# Substitutions in an antibody Fv against a DUF1824 family protein

Target, a DUF1824 family protein from Oscillatoria sp. SIO1A7: MTLTKDIATATESDQCPSDVNNFTTTIKRVLELLELEEEDDYGILKPTEYAFQTAMQLVLEAYEIMGNRFPRGSTCTDEQGGISITWQSKQPKRAVILFCPCSPEKPAYIYRDTQDDHGSEDVIFSSTLAGALAAFSSA

Starting Fv, numbered sequentially along each chain: VH: EVQLQQSGAELVKAGASVKLSCPASGLLFLVFLIHWVKQRPEQGLEWIGRIAPLLGTTKFDPKFQGKATITADTSSNTAYLQLSSLTSEDTAVYYCARGFVGPLQYWGQGTTLTVSS VL: DIQMTQSSSSFSVSLGDRVTITCKATEDVKYALAWYQQKPGSAPRLLISGASNLFTGVPSRFSGSGSGKDYTLSITSLQTEDVATYYCQQSYSDILTFGGGTKLEIK

Modelled complex:
Amino acid sequence: MTLTKDIATATESDQCPSDVNNFTTTIKRVLELLELEEEDDYGILKPTEYAFQTAMQLVLEAYEIMGNRFPRGSTCTDEQGGISITWQSKQPKRAVILFCPCSPEKPAYIYRDTQDDHGSEDVIFSSTLAGALAAFSSA
Amino acid sequence: EVQLQQSGAELVKAGASVKLSCPASGLLFLVFLIHWVKQRPEQGLEWIGRIAPLLGTTKFDPKFQGKATITADTSSNTAYLQLSSLTSEDTAVYYCARGFVGPLQYWGQGTTLTVSS
Amino acid sequence: DIQMTQSSSSFSVSLGDRVTITCKATEDVKYALAWYQQKPGSAPRLLISGASNLFTGVPSRFSGSGSGKDYTLSITSLQTEDVATYYCQQSYSDILTFGGGTKLEIK
Repeated sequence: MTLTKDIATATESDQCPSDVNNFTTTIKRVLELLELEEEDDYGILKPTEYAFQTAMQLVLEAYEIMGNRFPRGSTCTDEQGGISITWQSKQPKRAVILFCPCSPEKPAYIYRDTQDDHGSEDVIFSSTLAGALAAFSSA
Repeated sequence: EVQLQQSGAELVKAGASVKLSCPASGLLFLVFLIHWVKQRPEQGLEWIGRIAPLLGTTKFDPKFQGKATITADTSSNTAYLQLSSLTSEDTAVYYCARGFVGPLQYWGQGTTLTVSS
Repeated sequence: DIQMTQSSSSFSVSLGDRVTITCKATEDVKYALAWYQQKPGSAPRLLISGASNLFTGVPSRFSGSGSGKDYTLSITSLQTEDVATYYCQQSYSDILTFGGGTKLEIK
């Protein structure tokens, strides 16, 4: 994962040149996880089918709500076959992390973090994700 | 909800090649994998392969290596299946379907290919 | 690659029956198992994903279960529109494979 660095305002989400680039970059990063090896010495690398479906569905539906306001996300896997997608900014300091678990035993959820506020929320509907991401698109 | 609208039936001579098309909406084309599935008359389903249009990467069942080529054109939001050196064994219905790694969530109506001698 | 076997190619069933269709994989597919319904002249329709998750719009009389190598599709209170061929499919491997299908026929 590579973040674009800039002095006060430089992030990938701050410099969206077209209405599709942030979304297609985020989707590309999720899809690239298909190319991972299934496991290494530390655990499962390749996300499970459930995690992929959850991540792709939620991101697609949030983009359908937000359009060109959709910010650029960064992806990671976890040791259990889940996917996380992180959106963040530094000024103001915000982070939203979508967690797509490896299996349906628990729902996907978001974690919000600012210096003064922390919270998590199950993502029953994609509007929950779009609502959380709206803060990144106020330019 | 929206089915993939595949091209119409094809009648093609043995030895020739054919290219079947599977257009999709632009956003759906970028987000999902496009899979191709073969079904011979009165027989089961055979997965041929898939493409990730945004990456351009493909995977194939080894049984179709050298027979099938899958491509995507992101400017027209269309995936294609090309079959070469056609024989009577290639007479089948060919479905495109969209999904991710696993479940094929939405299917086209299928294109019937008939290979004549 | 992973082979999928549906031991019964057909069942004769009566309306209102509970029907169980089985699917066996040559390797543990870790719940990456889908079920499809196909009626003559139509494309397949996804019923179940992830071994047990009902797809949107599928009636609740359909259910899936299983683990490891052994999976089942159950239909309770069989209805006339359930007369079809049913396929399982694994997606644990990069090479997707289908079972041979199980056809339901009303007696």

All structures and changes in binding described here are computational predictions, unconfirmed by measurement.

## 1. Light-chain A32N

Light-chain Ala32 in CDR-L1 only grazes target Glu49. What happens with a longer, polar asparagine?

Prediction: The substitution is expected to be tolerated. Asn32 rests against Glu49, while heavy-chain Pro103 loses its contact with that residue, so the changes may cancel. The starting design remains the template, the best design so far and the basis for the next variant.

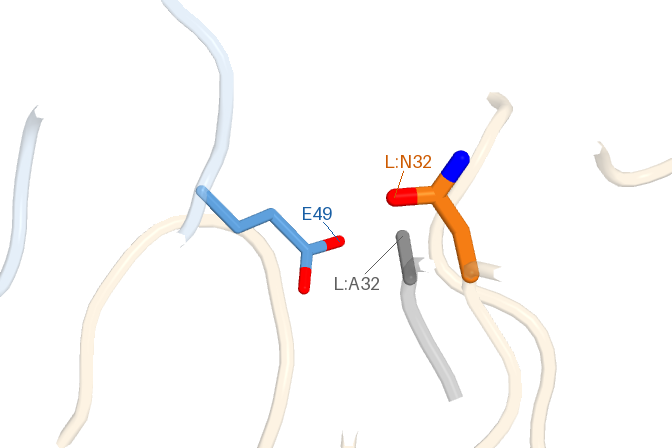
Light-chain A32N beside target Glu49, with the old side chain gray, the new one orange and the target blue. Throughout, dashed lines are the polar contacts of just the one model drawn; a bond that most other predictions lack is treated as absent in the text.

## 2. Light-chain S91A

Light-chain Ser91 in CDR-L3 hydrogen-bonds to target Glu49. What does removing its hydroxyl do?

Prediction: The variant underperforms in silico and is dropped. It has no reliable bound structure, but a plausible cause is that alanine's methyl group cannot donate a hydrogen bond to the carboxylate.

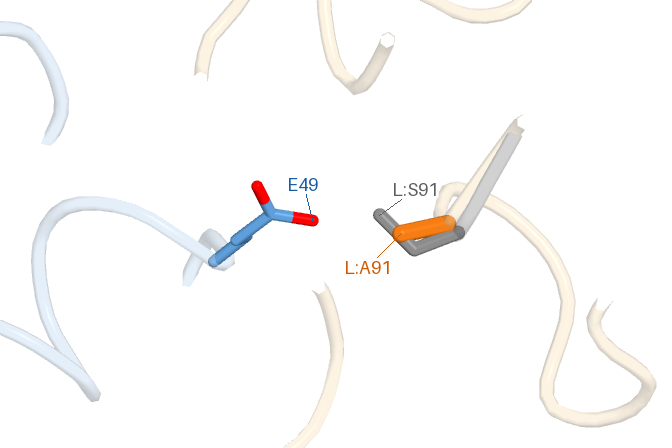
Overlay of light-chain S91A with target Glu49.

## 3. Heavy-chain L55E/G102R and light-chain D94H

Heavy-chain Leu55 in CDR-H2 lies against target Lys28, Leu31 and Glu32, and heavy-chain Gly102 in CDR-H3 brushes target Glu49. Light-chain Asp94 in CDR-L3 forms a salt bridge with target Lys46. How do glutamate, arginine and histidine compare?

Prediction: By the model, this variant is far less likely to bind, and its placement is uncertain. Lost hydrophobic contact, crowding by arginine or a broken salt bridge could each contribute. The template stays.

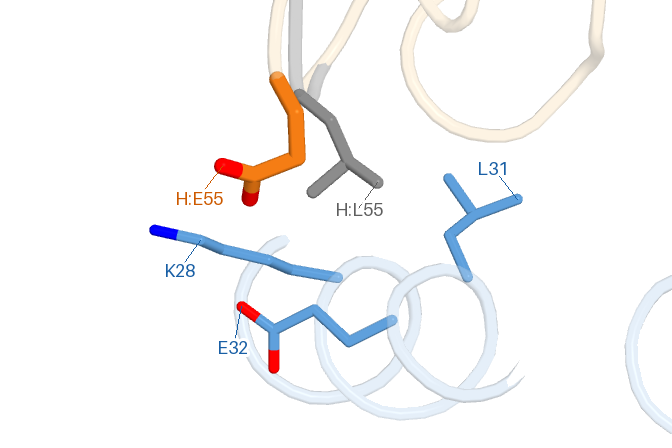
Overlay of heavy-chain L55E with target Lys28, Leu31 and Glu32.

## 4. Heavy-chain L33W

Heavy-chain Leu33 in CDR-H1 meets target Leu34. How does tryptophan fare in this hydrophobic contact?

Prediction: It is expected to reduce affinity sharply and is not kept. No dependable complex emerges, perhaps because the indole is too large for the space leucine occupies.

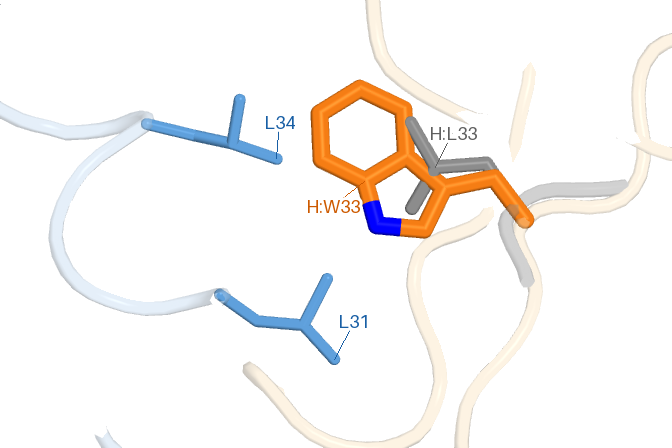
Overlay of heavy-chain L33W with target Leu31 and Leu34.

## 5. Heavy-chain A52I

Heavy-chain Ala52 in CDR-H2 makes no consistent contact with the target. What follows from a larger, branched isoleucine?

Prediction: The variant is expected to be a stronger binder and becomes the template. Ile52 reaches target Leu31, probably extending the hydrophobic patch that heavy-chain Leu54 and Leu55 form against the same helix.

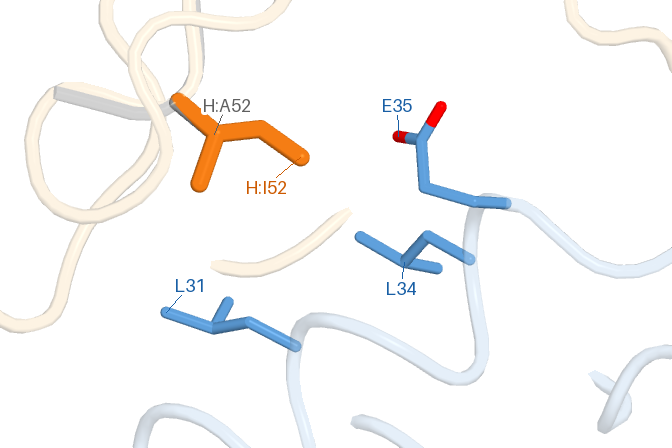
Overlay of heavy-chain A52I with target Leu31, Leu34 and Glu35.

## 6. Heavy-chain L28F

Heavy-chain Leu28 in CDR-H1 has no regular partner on the target. Does an aromatic ring change anything?

Prediction: The variant performs about as well in silico as the template, which stays. Phe28 finds no regular partner either, which may explain the result, although heavy-chain Val31 loses contact with target Phe23.

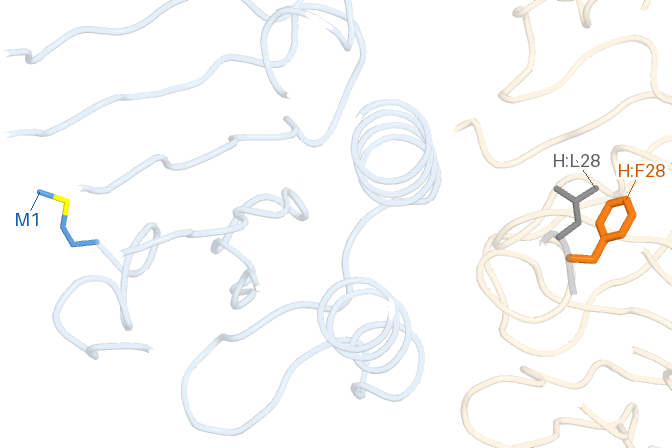
Heavy-chain L28F with target Met1.

## 7. Heavy-chain F100L

Heavy-chain Phe100 in CDR-H3 sits against target Phe52, Met56 and Gln57. What if leucine replaces it?

Prediction: The substitution is expected to enhance affinity and joins the template. Leu100 keeps Met56 and Gln57 but gives up Phe52, while heavy-chain Val101 gains contact with target Gln53. A smaller hydrophobic side chain may let the loop settle more comfortably against this helix.

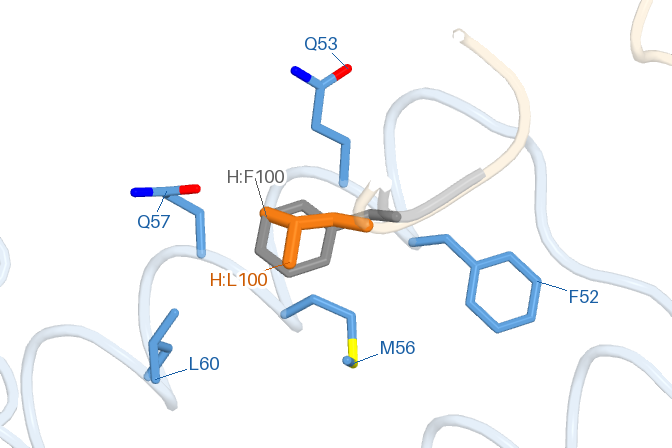
Heavy-chain F100L with target Phe52, Gln53, Met56, Gln57 and Leu60.

## 8. Heavy-chain L33F

Heavy-chain Leu33 still contacts target Leu34. How does phenylalanine, smaller than tryptophan, behave here?

Prediction: The variant underperforms by a wide margin in silico and is discarded. Phe33 touches both target Leu31 and Leu34, and heavy-chain Val101 gains a backbone hydrogen bond to target Gln53, so the contacts do not explain the loss. Together with L33W, it suggests that aromatic rings fit this position poorly.

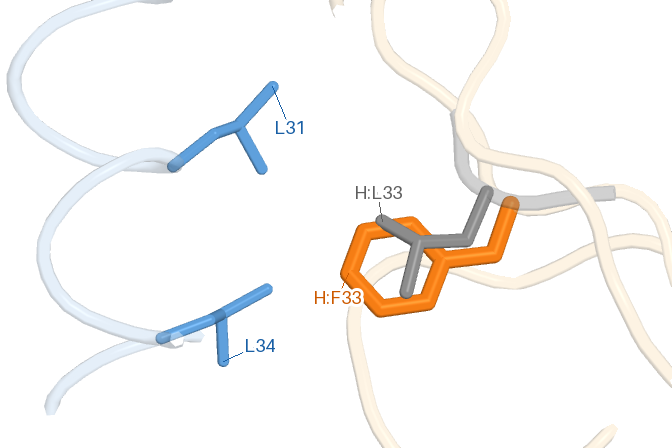
Heavy-chain L33F with target Leu31 and Leu34.

## 9. Light-chain A32N

In the current template, light-chain Ala32 sits snugly against target Glu49. What does asparagine do in this setting?

Prediction: The variant is expected to be a weaker binder, so alanine stays. Asn32 only skims Glu49, reversing the pattern of variant 1. Where alanine already fits closely, there may be little room for an amide.

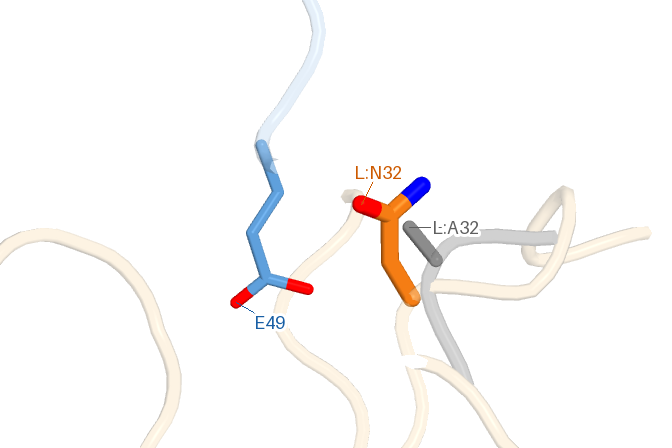
Light-chain A32N with target Glu49.

## 10. Heavy-chain L33A/L55D and light-chain Y92K

Heavy-chain Leu33 contacts target Leu34, and heavy-chain Leu55 contacts target Lys28, Leu31 and Glu32. Light-chain Tyr92 in CDR-L3 leans on target Glu38. What comes of one small and two charged replacements?

Prediction: The combination is predicted to be severely damaging, yields no trustworthy complex and is set aside. Removing two leucines probably strips hydrophobic contact from one target helix, but no substitution can be blamed individually.

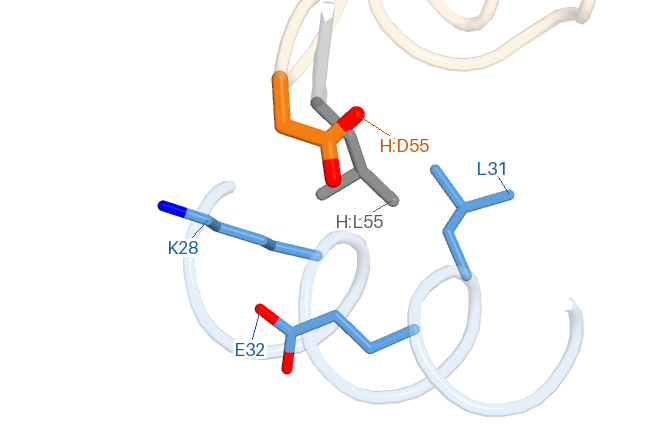
Overlay of heavy-chain L55D with target Lys28, Leu31 and Glu32.

## 11. Heavy-chain L27I/L55Q/V101N

Heavy-chain Leu27 in CDR-H1 touches target Phe23 and Leu60. Heavy-chain Leu55 covers target Lys28, Leu31 and Glu32, and heavy-chain Val101 meets target Glu49, Phe52 and Gln53. How do an isomer and two amides compare?

Prediction: Affinity is expected to fall steeply, and the template is retained. The Fv cannot be placed with confidence. Polar amides may suit these partly hydrophobic sites poorly, though altered branching at position 27 could also matter.

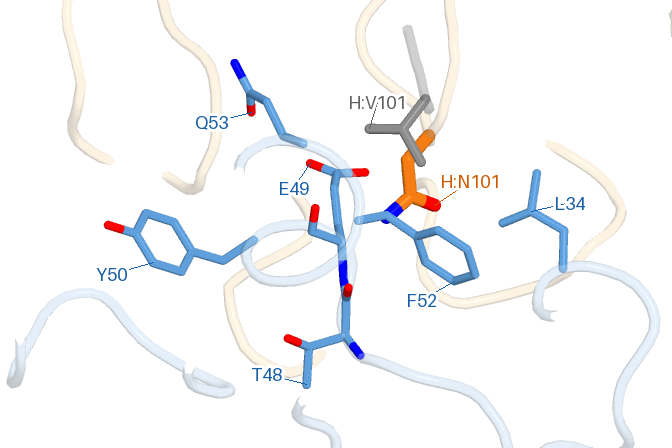
Overlay of heavy-chain V101N with target residues including Leu34, Glu49, Phe52 and Gln53.

## 12. Heavy-chain V101G

Heavy-chain Val101 lies against target Glu49, Phe52 and Gln53. What happens without its side chain?

Prediction: The variant outperforms the template in silico and replaces it. Gly101 merely brushes Phe52, but heavy-chain Leu100 gains a backbone hydrogen bond to target Gln53 and contact with target Leu60. Heavy-chain Pro103 also reaches Gln53, while heavy-chain Leu27 loses Leu60. Glycine's small size and flexibility may let its CDR-H3 neighbours approach the helix more closely.

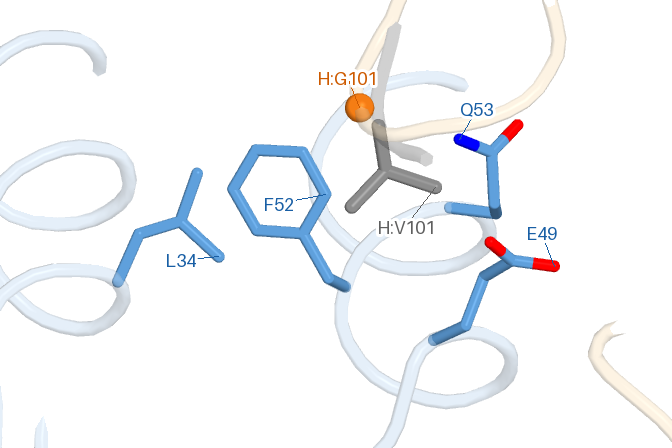
Heavy-chain V101G with target Leu34, Glu49, Phe52 and Gln53.

## 13. Heavy-chain L28F/L30E/F32Y

In CDR-H1, heavy-chain Leu28 and Phe32 lack lasting target contacts, and heavy-chain Leu30 just reaches target Thr24. What results from changing all three?

Prediction: The set is predicted to be advantageous and enters the template. Phe28 nestles among target Phe23, Leu60, Tyr63 and Glu64, Tyr32 grazes Leu60, and Glu30 has no stable partner. Heavy-chain Leu27, Val31 and Leu100 lose contact with target Ile7, Phe23 and Leu60, respectively.

Burial of the Phe28 ring is a plausible reason for the gain, yet L28F alone made little difference in variant 6. Its position here may depend on the accompanying substitutions or the intervening CDR-H3 changes, so the credit belongs to the set.

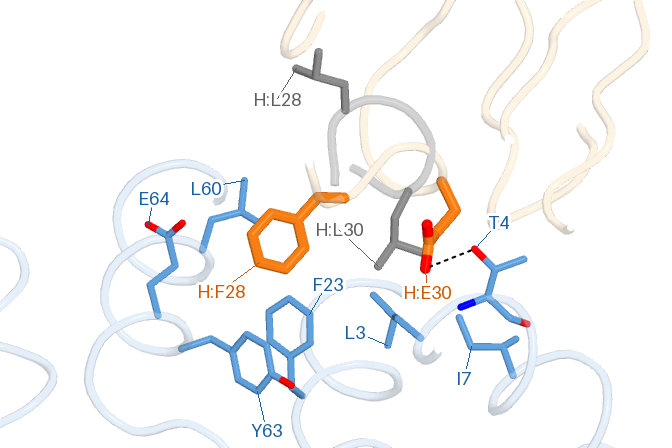
Overlay of heavy-chain L28F/L30E with target residues including Phe23, Leu60, Tyr63 and Glu64.

## 14. Heavy-chain T57S and light-chain K30N/A32N

Heavy-chain Thr57 in CDR-H2 rests on target Glu35 and hydrogen-bonds to it. Light-chain Lys30 in CDR-L1 has no persistent contact, while light-chain Ala32 abuts target Glu49. How do a serine and two asparagines fare?

Prediction: Binding is less likely, by the model, and the template stands. Ser57 keeps the hydrogen bond but loses the packing, Asn30 stays unengaged, and Asn32 touches Glu49 only lightly. Heavy-chain Gly102 gains a backbone hydrogen bond to Glu49. Looser packing at either glutamate could be responsible.

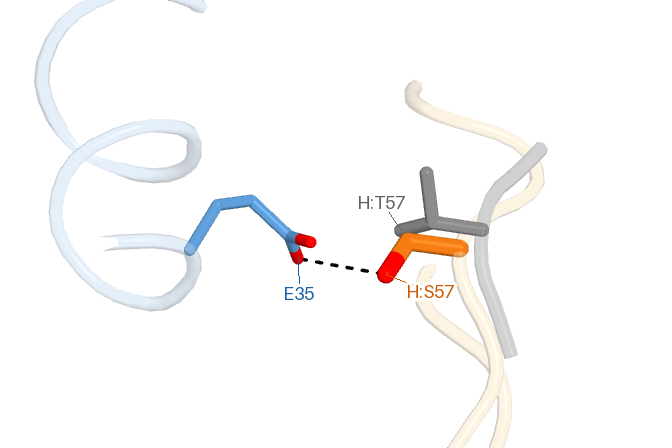
Heavy-chain T57S with target Glu35.

## 15. Light-chain A32N

Light-chain Ala32 abuts target Glu49 in this same template. What does asparagine do on its own?

Prediction: It is expected to reduce affinity and is not adopted. Contact with Glu49 again loosens, and the backbone hydrogen bond gained between heavy-chain Gly102 and Glu49 apparently does not compensate. A32N could therefore account for variant 14, whose other substitutions remain untested alone.

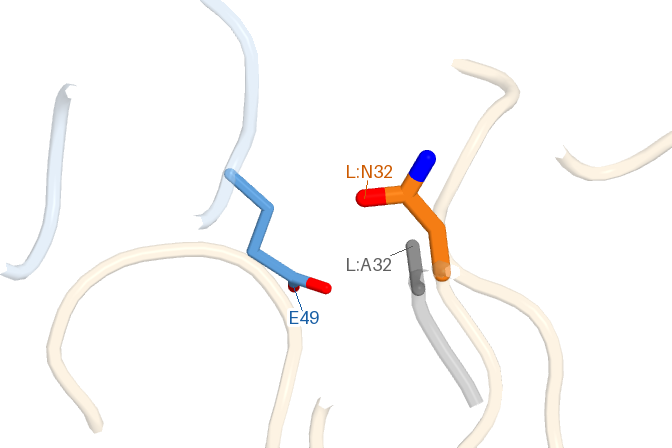
Light-chain A32N beside target Glu49.

## 16. Light-chain Y31N

Light-chain Tyr31 in CDR-L1 does not consistently touch the target. Does exchanging its ring for an amide matter?

Prediction: Expected affinity is about the same, and the template keeps tyrosine. Asn31 is likewise unengaged, suggesting that this position contributes little to the interface.

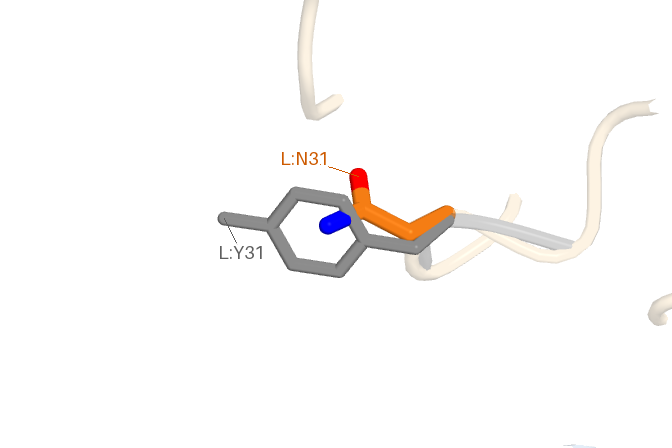
Overlay of light-chain Y31N, with no target residue close enough to draw.

## 17. Light-chain N53T

Light-chain Asn53 in CDR-L2 has no steady partner on the target. What is the effect of threonine?

Prediction: The substitution is predicted to be tolerated but is not carried forward. Thr53 also makes no lasting contact, so the target probably encounters much the same surface.

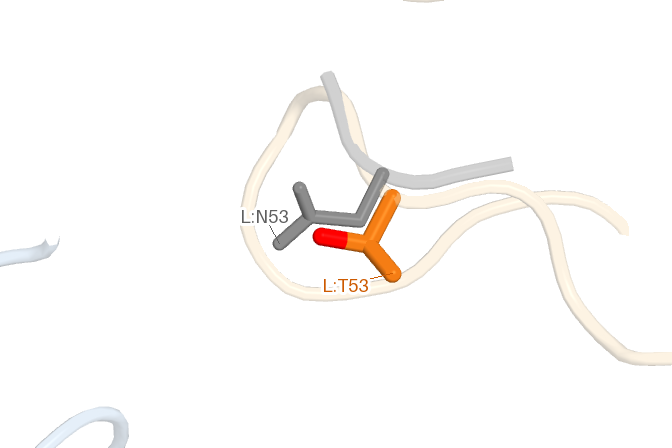
Light-chain N53T, with no target residue near enough to show.

## The final design

Variant 13 is the best overall and is expected to be a much stronger binder than the starting Fv. It carries heavy-chain L28F/L30E/F32Y/A52I/F100L/V101G with an unchanged light chain, and its interface is modelled with confidence.

Final sequence: VH: EVQLQQSGAELVKAGASVKLSCPASGLFFEVYLIHWVKQRPEQGLEWIGRIIPLLGTTKFDPKFQGKATITADTSSNTAYLQLSSLTSEDTAVYYCARGLGGPLQYWGQGTTLTVSS VL: DIQMTQSSSSFSVSLGDRVTITCKATEDVKYALAWYQQKPGSAPRLLISGASNLFTGVPSRFSGSGSGKDYTLSITSLQTEDVATYYCQQSYSDILTFGGGTKLEIK

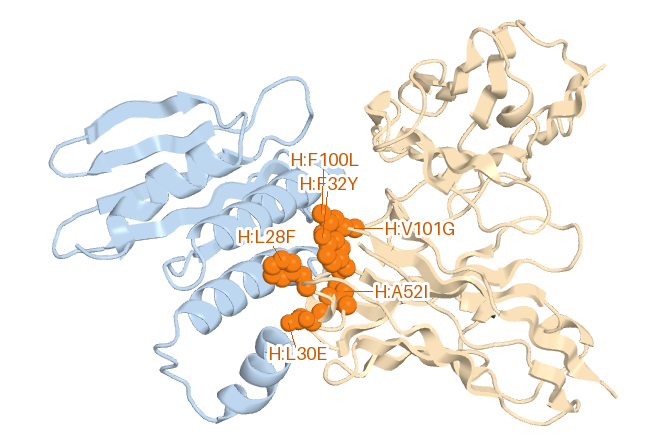
The final complex, with the target pale blue, the binder pale orange and side chains that differ from the start as orange spheres.

## What this target wants from a binder

The predictions favor aliphatic side chains along the target helix bearing Ile27, Leu31 and Leu34. Heavy-chain Val31, Leu33, Ile52, Leu54 and Leu55 supply them, and enlarging position 52 from alanine to isoleucine helps on its own. Heavy-chain Phe28 covers the patch around target Phe23, Leu60 and Tyr63, although its favorable result comes only as part of a set.

Against target Gln53 and Met56, the model prefers a less bulky CDR-H3, with leucine at heavy-chain position 100 and glycine at 101, alongside the original Pro103. Charged target residues have polar partners: Glu35 pairs with heavy-chain Arg50 and Thr57, Lys46 with light-chain Asp94, and Glu49 with light-chain Ser91.

The predictions argue against aromatic rings at heavy-chain position 33, removing the hydroxyl of light-chain Ser91, and asparagine at light-chain position 32 once alanine fits closely against target Glu49. Polar or charged replacements for heavy-chain Leu55 also call for caution: every variant carrying one underperforms badly in silico, though always in company with other substitutions.